# Reshaping a minibinder against a DUF1289 domain-containing protein

The target, a bacterial DUF1289 domain-containing protein: MMGPKEMLAQKARAAYAPRAEEEPVLSPCISVCRMTPDRSHCEGCFRTIDEIRAWSKSDAPQRLAIWNALLERAGIAATAP

The starting design, a 70-residue minibinder: QSLLEIDERVARSLGRRPSRRTLRRLRRRIERLDYRRHPREYRRAFREVLGVSESAGHDAFVIFKVEMEQ

Modelled complex:
Amino acid sequence: MMGPKEMLAQKARAAYAPRAEEEPVLSPCISVCRMTPDRSHCEGCFRTIDEIRAWSKSDAPQRLAIWNALLERAGIAATAP
Amino acid sequence: QSLLEIDERVARSLGRRPSRRTLRRLRRRIERLDYRRHPREYRRAFREVLGVSESAGHDAFVIFKVEMEQ
Repeated sequence: MMGPKEMLAQKARAAYAPRAEEEPVLSPCISVCRMTPDRSHCEGCFRTIDEIRAWSKSDAPQRLAIWNALLERAGIAATAP
Repeated sequence: QSLLEIDERVARSLGRRPSRRTLRRLRRRIERLDYRRHPREYRRAFREVLGVSESAGHDAFVIFKVEMEQ
């Protein structure tokens, strides 16, 4: 059984994988859709509300920057040792 | 009047205004729901009626909830 962080780590591997030029960056949403009690970030995808607002209008580099931030927030080492 | 408030909050959560027909369909789906008590049904209505991807619908619902709390 996979917890939220494991699901997110799996999606991260797909999001950073090589893509066709037209292929969108994979969304970090894992269908939790609830903010923490202090509202600092989503309990599932670890995005801030501002990052969630920005996603639809972000290009690929901006979406990968959002991925970088959420992984750091979640303590997930997508590229580190 | 509260229906007009819902239309405005939906537009803000999407960053664009859906058609009047789409907003009417959404209102019919959610008029007897409470987003705090029935979040899954509310989220489903957003996704299905607005015709967006699952993740985009979920994002819009999260934004909508934050807007309702302001």

The site on the target combines loop residues, including Cys29, Ser31, Cys33 and Met35, with a helical patch around Ile49 and Ile52. Target Arg39, Arg47 and Arg53 add positive charge. The binder meets this surface mainly through its fourth helix.

All structures and binding effects described here are computed, and none has been measured. Every substitution is in the binder, and each mutant is built from the best design so far and compared with it.

## 1. Glu54→Gln and Asp59→Glu

With Glu54→Gln and Asp59→Glu in helix 4, predicted binding is far weaker than for the starting design. Binder Glu54 has no lasting contact, but Asp59 forms a salt bridge with target Arg47 and rests against target Ile52. Glutamate keeps the charge but may be too long here, although the mutant cannot be placed reliably enough to tell.

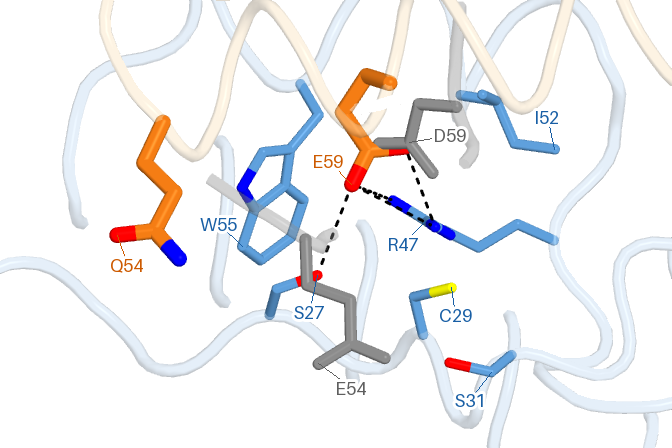
Glu54→Gln and Asp59→Glu near target Arg47 and Ile52, with old side chains gray, new ones orange and target residues blue. Each close-up shows one of several predicted models, with close polar atoms joined by dashes; the text follows the consensus of the predictions, so the two can differ.

## 2. Arg43→His and Glu69→Asp

The computed effect of Arg43→His with Glu69→Asp is unfavorable. Binder Arg43, in helix 3, lies against target Cys33, while Glu69, in helix 4, pairs with target Arg39. The shorter replacements might fall short of these partners, but their placement is uncertain.

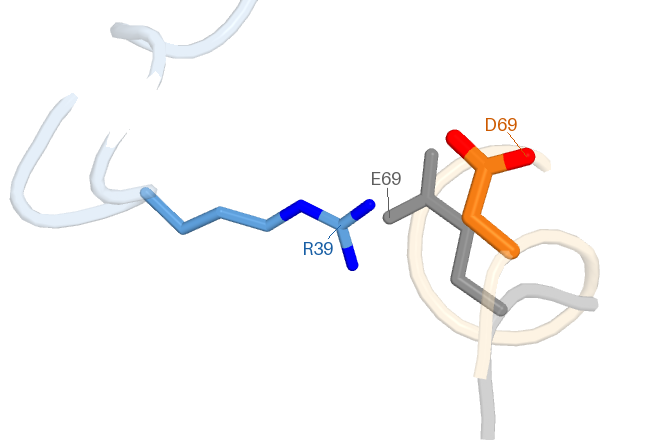
Glu69→Asp beside target Arg39.

## 3. His58→Phe

Incorporating His58→Phe is expected to reduce affinity. Binder His58, in helix 4, nestles against target Cys29, Ser31 and Cys33 and hydrogen-bonds to the serine. Phenylalanine offers a ring without polar nitrogens, which may explain why no convincing complex emerges.

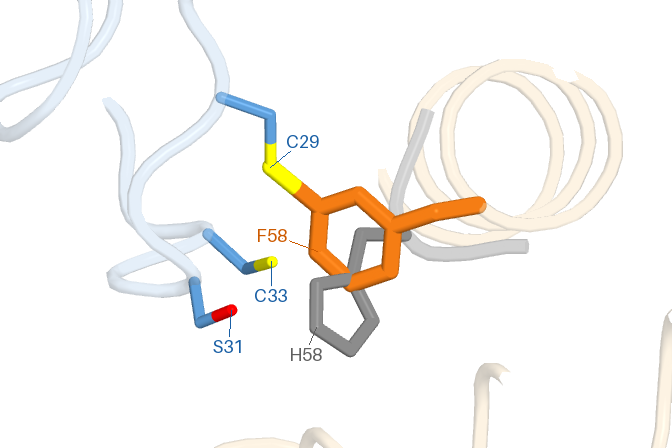
His58→Phe among target Cys29, Ser31 and Cys33.

## 4. Asp59→Ile

The Asp59→Ile mutant performs far worse than the starting design in prediction. Its binding mode is unresolved, but isoleucine cannot form aspartate's salt bridge to target Arg47. Extra hydrophobic surface near target Ile52 apparently does not compensate.

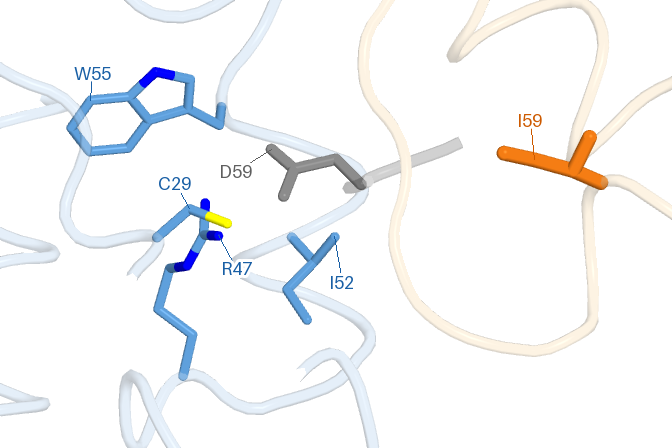
Asp59→Ile overlaid on the earlier design's pose, near target Arg47 and Ile52.

## 5. His58→Ser and Lys65→Glu

Per the model, His58→Ser with Lys65→Glu probably impairs recognition. Serine gives up the ring that fits against the target's cysteine-bearing loop. Glutamate reverses the charge of binder Lys65, a helix 4 residue that hydrogen-bonds to the backbone of target Cys33. No trustworthy structure results, and either change could be responsible.

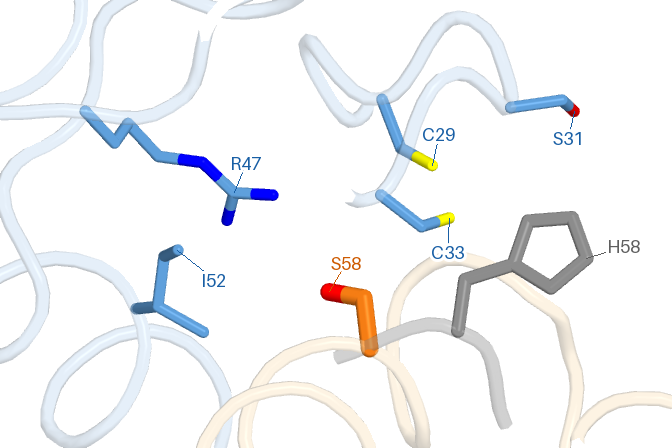
His58→Ser overlaid on the earlier design's pose, near target Cys29, Ser31 and Cys33.

## 6. Ile63→Glu and Glu67→Tyr

Modeling suggests that with Ile63→Glu and Glu67→Tyr, the binder loses much of its affinity. In helix 4, Ile63 presses against target Ile52 and Arg53, and binder Glu67 forms a salt bridge with that arginine. The mutant's orientation is unclear, but it plausibly sacrifices both nonpolar packing and a charge pair.

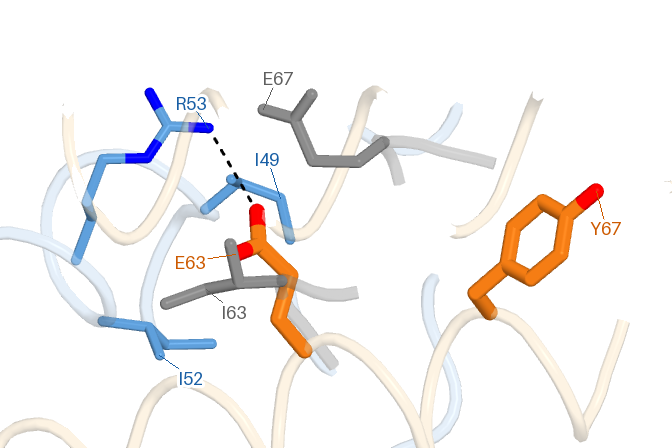
Ile63→Glu and Glu67→Tyr facing target Ile49, Ile52 and Arg53.

## 7. Glu54→Arg and Asp59→Glu

With Glu54→Arg and Asp59→Glu in place, predicted binding is weaker. The new contacts cannot be assigned. Glutamate at binder position 59 has now fared poorly alongside different residues at 54, suggesting that target Arg47 suits the shorter aspartate, though this substitution is never tested alone.

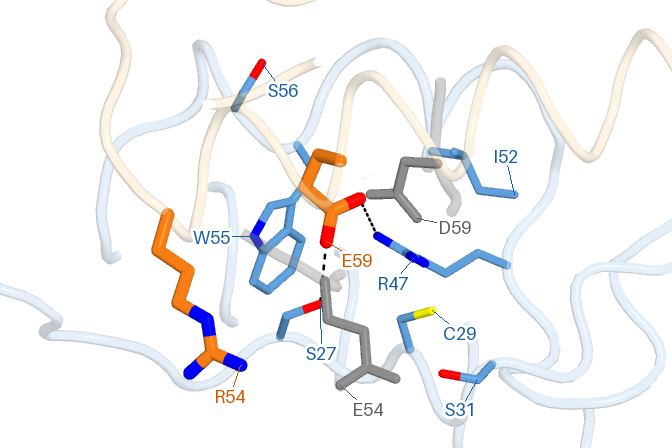
Glu54→Arg and Asp59→Glu near target Arg47, Ile52 and Trp55.

## 8. Ser55→Ala and Met68→Ile

The predicted effect of Ser55→Ala with Met68→Ile, both in helix 4, is roughly neutral. Alanine only grazes target Ser27 and Cys29, as serine does, and neither residue at binder position 68 engages the target consistently. The substitutions are not kept.

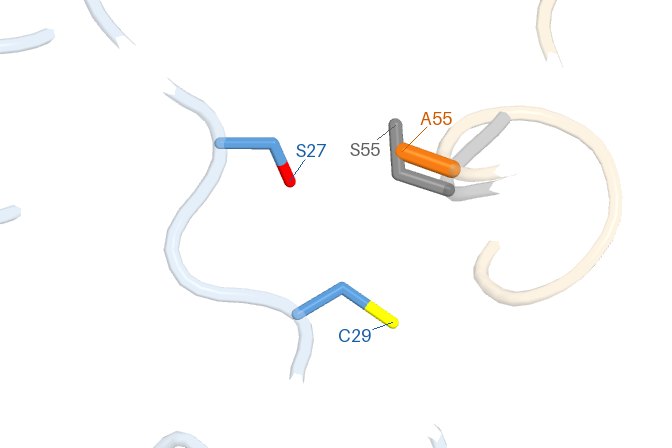
Ser55→Ala beside target Ser27 and Cys29.

## 9. Ser55→Gln

Introducing Ser55→Gln is expected to lower affinity. The complex is poorly defined, but since alanine is tolerated, the missing hydroxyl is an unlikely cause. The longer glutamine may instead crowd target Ser27 and Cys29.

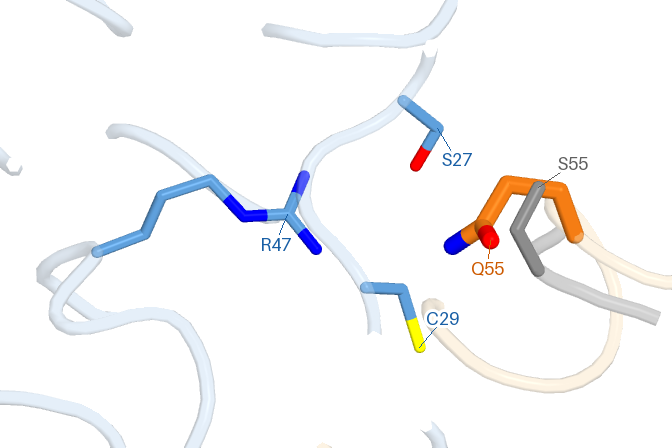
Ser55→Gln near target Ser27, Cys29 and Arg47.

## 10. Val66→Tyr

The Val66→Tyr mutant is predicted to bind better than the starting design. At this helix 4 position, valine contacts only target Ile49. Tyrosine keeps that contact, reaches target Met35 and Arg39, and adds a backbone hydrogen bond to the arginine. Its broad ring seems to cover the patch more fully, although binder Val62 loses touch with target Met35. This becomes the best design so far.

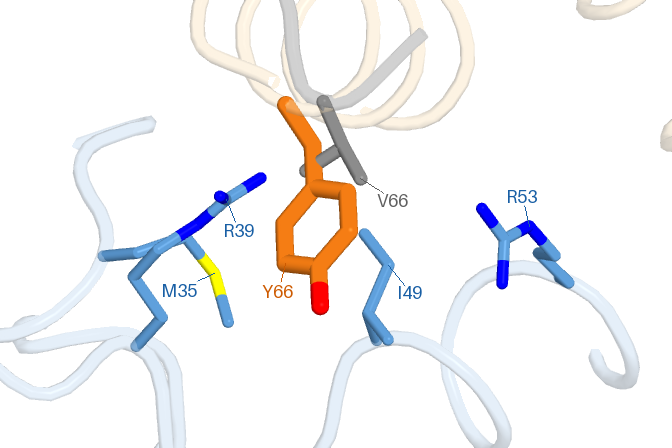
Val66→Tyr among target Met35, Arg39 and Ile49.

## 11. Arg43→Asn and Glu69→Asp

According to the model, Arg43→Asn with Glu69→Asp probably leaves recognition intact. In the Tyr66 design, binder Arg43 merely brushes target Ser31 and Cys33, so asparagine has little to lose by disengaging. Either acid at binder position 69 just skims target Arg39. Binder Phe61 and Val62 gain contact with target Cys33 and Met35, respectively, without net benefit, and the pair is set aside.

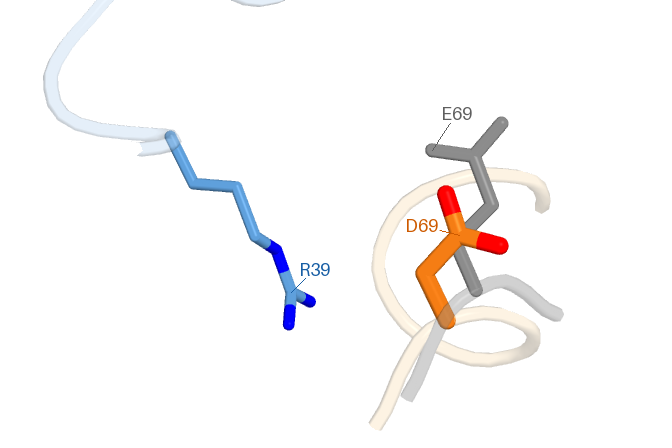
Glu69→Asp next to target Arg39.

## 12. Ile63→Asn and Tyr66→Asn

Modeling indicates a large loss of affinity upon Ile63→Asn and Tyr66→Asn. The outgoing residues cover target Met35, Ile49, Ile52 and neighboring arginines. Small, polar asparagines are probably poor partners for this surface, and the mutant finds no well-defined fit.

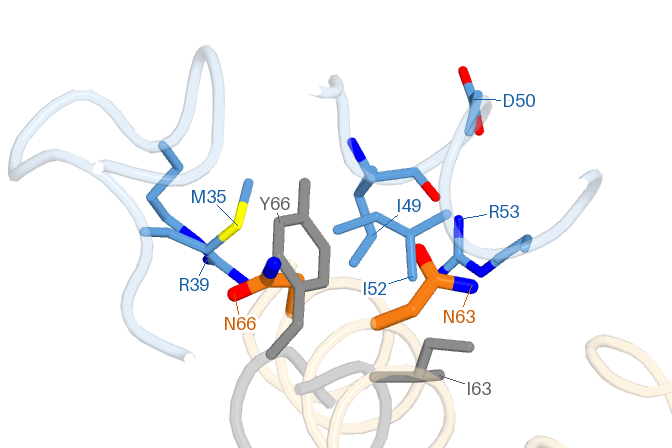
Ile63→Asn and Tyr66→Asn overlaid on the earlier design's pose, near target Met35, Ile49 and Ile52.

## 13. Ile63→Glu

With Ile63→Glu alone, predicted binding is far weaker than for the best design so far. An acid near target Arg53 might look attractive, but it would also sit against nonpolar target Ile52. Stripping water from a charge is costly, a likely explanation that the uncertain structure cannot confirm.

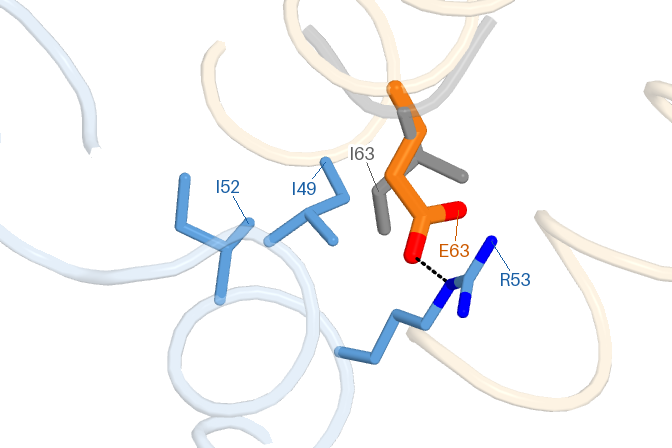
Ile63→Glu facing target Ile49, Ile52 and Arg53.

## 14. Gly15→Asn

The computed effect of Gly15→Asn, in a binder loop, is about neutral. Glycine scarcely reaches target Ser56, whereas asparagine leans on target Lys57. Binder Glu69 gains a backbone hydrogen bond to target Arg39, while binder Tyr66 loses target Met35. These shifts may cancel, and glycine stays.

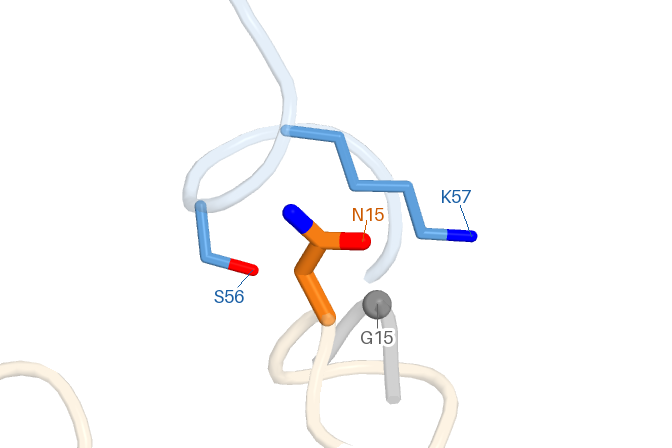
Gly15→Asn beside target Ser56 and Lys57.

## 15. Arg43→Met and Glu69→Tyr

Incorporating Arg43→Met and Glu69→Tyr is expected to reduce affinity sharply. Both original residues touch the target only lightly, and the mutant has no dependable placement, so the contacts do not explain the loss.

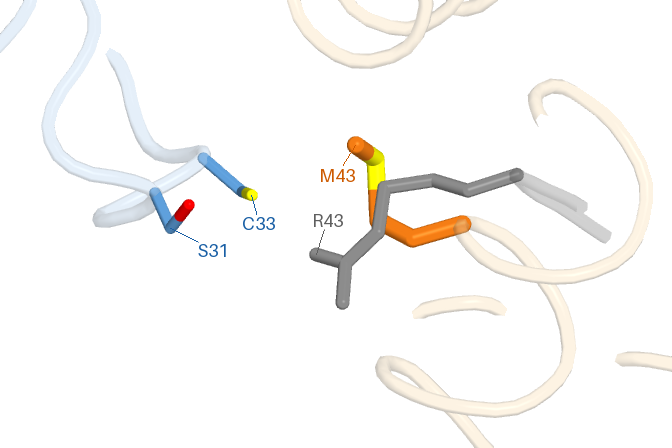
Arg43→Met near target Ser31 and Cys33.

## 16. His58→Tyr and Ile63→Met

The mutant carrying His58→Tyr and Ile63→Met fares far worse in prediction than the best design so far. Tyrosine may be too bulky beside target Cys29, Ser31 and Cys33, and flexible methionine may fit target Ile52 less snugly than isoleucine does. The geometry is unresolved, and the two effects cannot be separated.

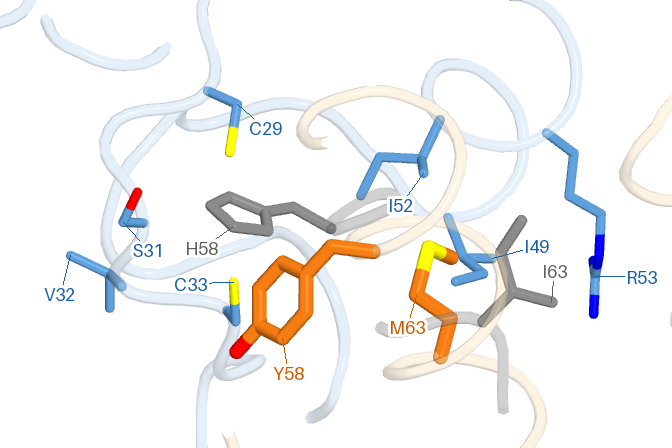
His58→Tyr and Ile63→Met overlaid on the earlier design's pose, near target Cys29, Cys33 and Ile52.

## 17. Ser13→Asp and Lys65→Gln

Per the model, Ser13→Asp with Lys65→Gln probably enhances recognition greatly. In helix 1, aspartate keeps serine's contact with target Arg53 and adds a salt bridge. Glutamine preserves lysine's hydrogen bond to the backbone of target Cys33 while removing a positive charge near an arginine-rich site. Meanwhile, target Met35 passes from binder Tyr66 back to Val62, and binder His58 loses its hydrogen bond to target Ser31.

Better charge matching is a plausible cause, but neither substitution can be credited alone. Both are kept.

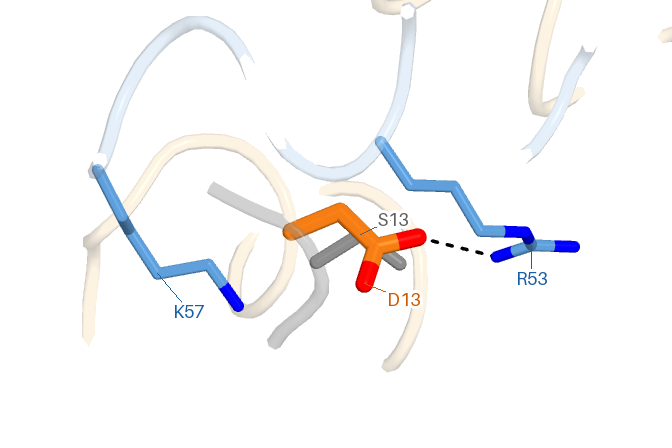
Ser13→Asp near target Arg53 and Lys57.

## What this target wants

The best design overall carries Ser13→Asp, Lys65→Gln and Val66→Tyr. It has a confidently modeled interface and is predicted to bind far better than the start.

Its sequence: QSLLEIDERVARDLGRRPSRRTLRRLRRRIERLDYRRHPREYRRAFREVLGVSESAGHDAFVIFQYEMEQ

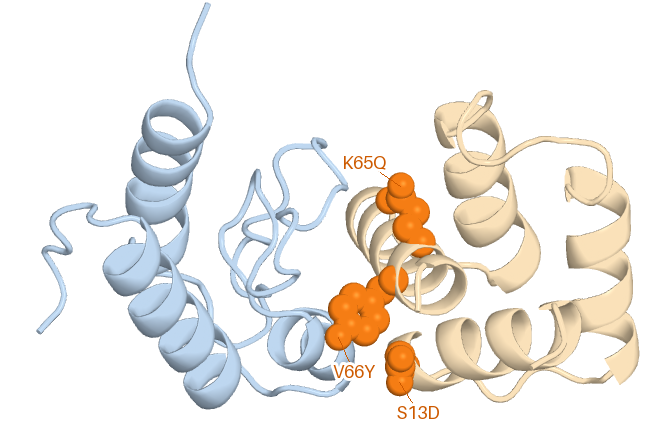
The final complex, with the target pale blue, the binder pale orange and side chains that differ from the start as orange spheres.

The predictions favor an interface carried by binder helix 4, with hydrophobic side chains at its center: Val62 on target Cys33 and Met35, Ile63 on target Ile52 and Arg53, and the large aromatic Tyr66 on target Arg39 and Ile49. Along the target's cysteine-bearing loop, they favor histidine at binder position 58, a small residue at 55 and a hydrogen-bond donor at 65.

They also favor acids facing the target's arginines: binder Asp59 for Arg47, and binder Asp13 and Glu67 for Arg53. Binder Arg9 remains close to target Arg53, a possible repulsion left untested.

The clearest things to avoid in the binder are glutamate at 63, isoleucine at 59, phenylalanine at 58 and glutamine at 55, each predicted to weaken binding on its own. Paired substitutions also caution against lengthening the acid at 59 or replacing the one at 69 with tyrosine.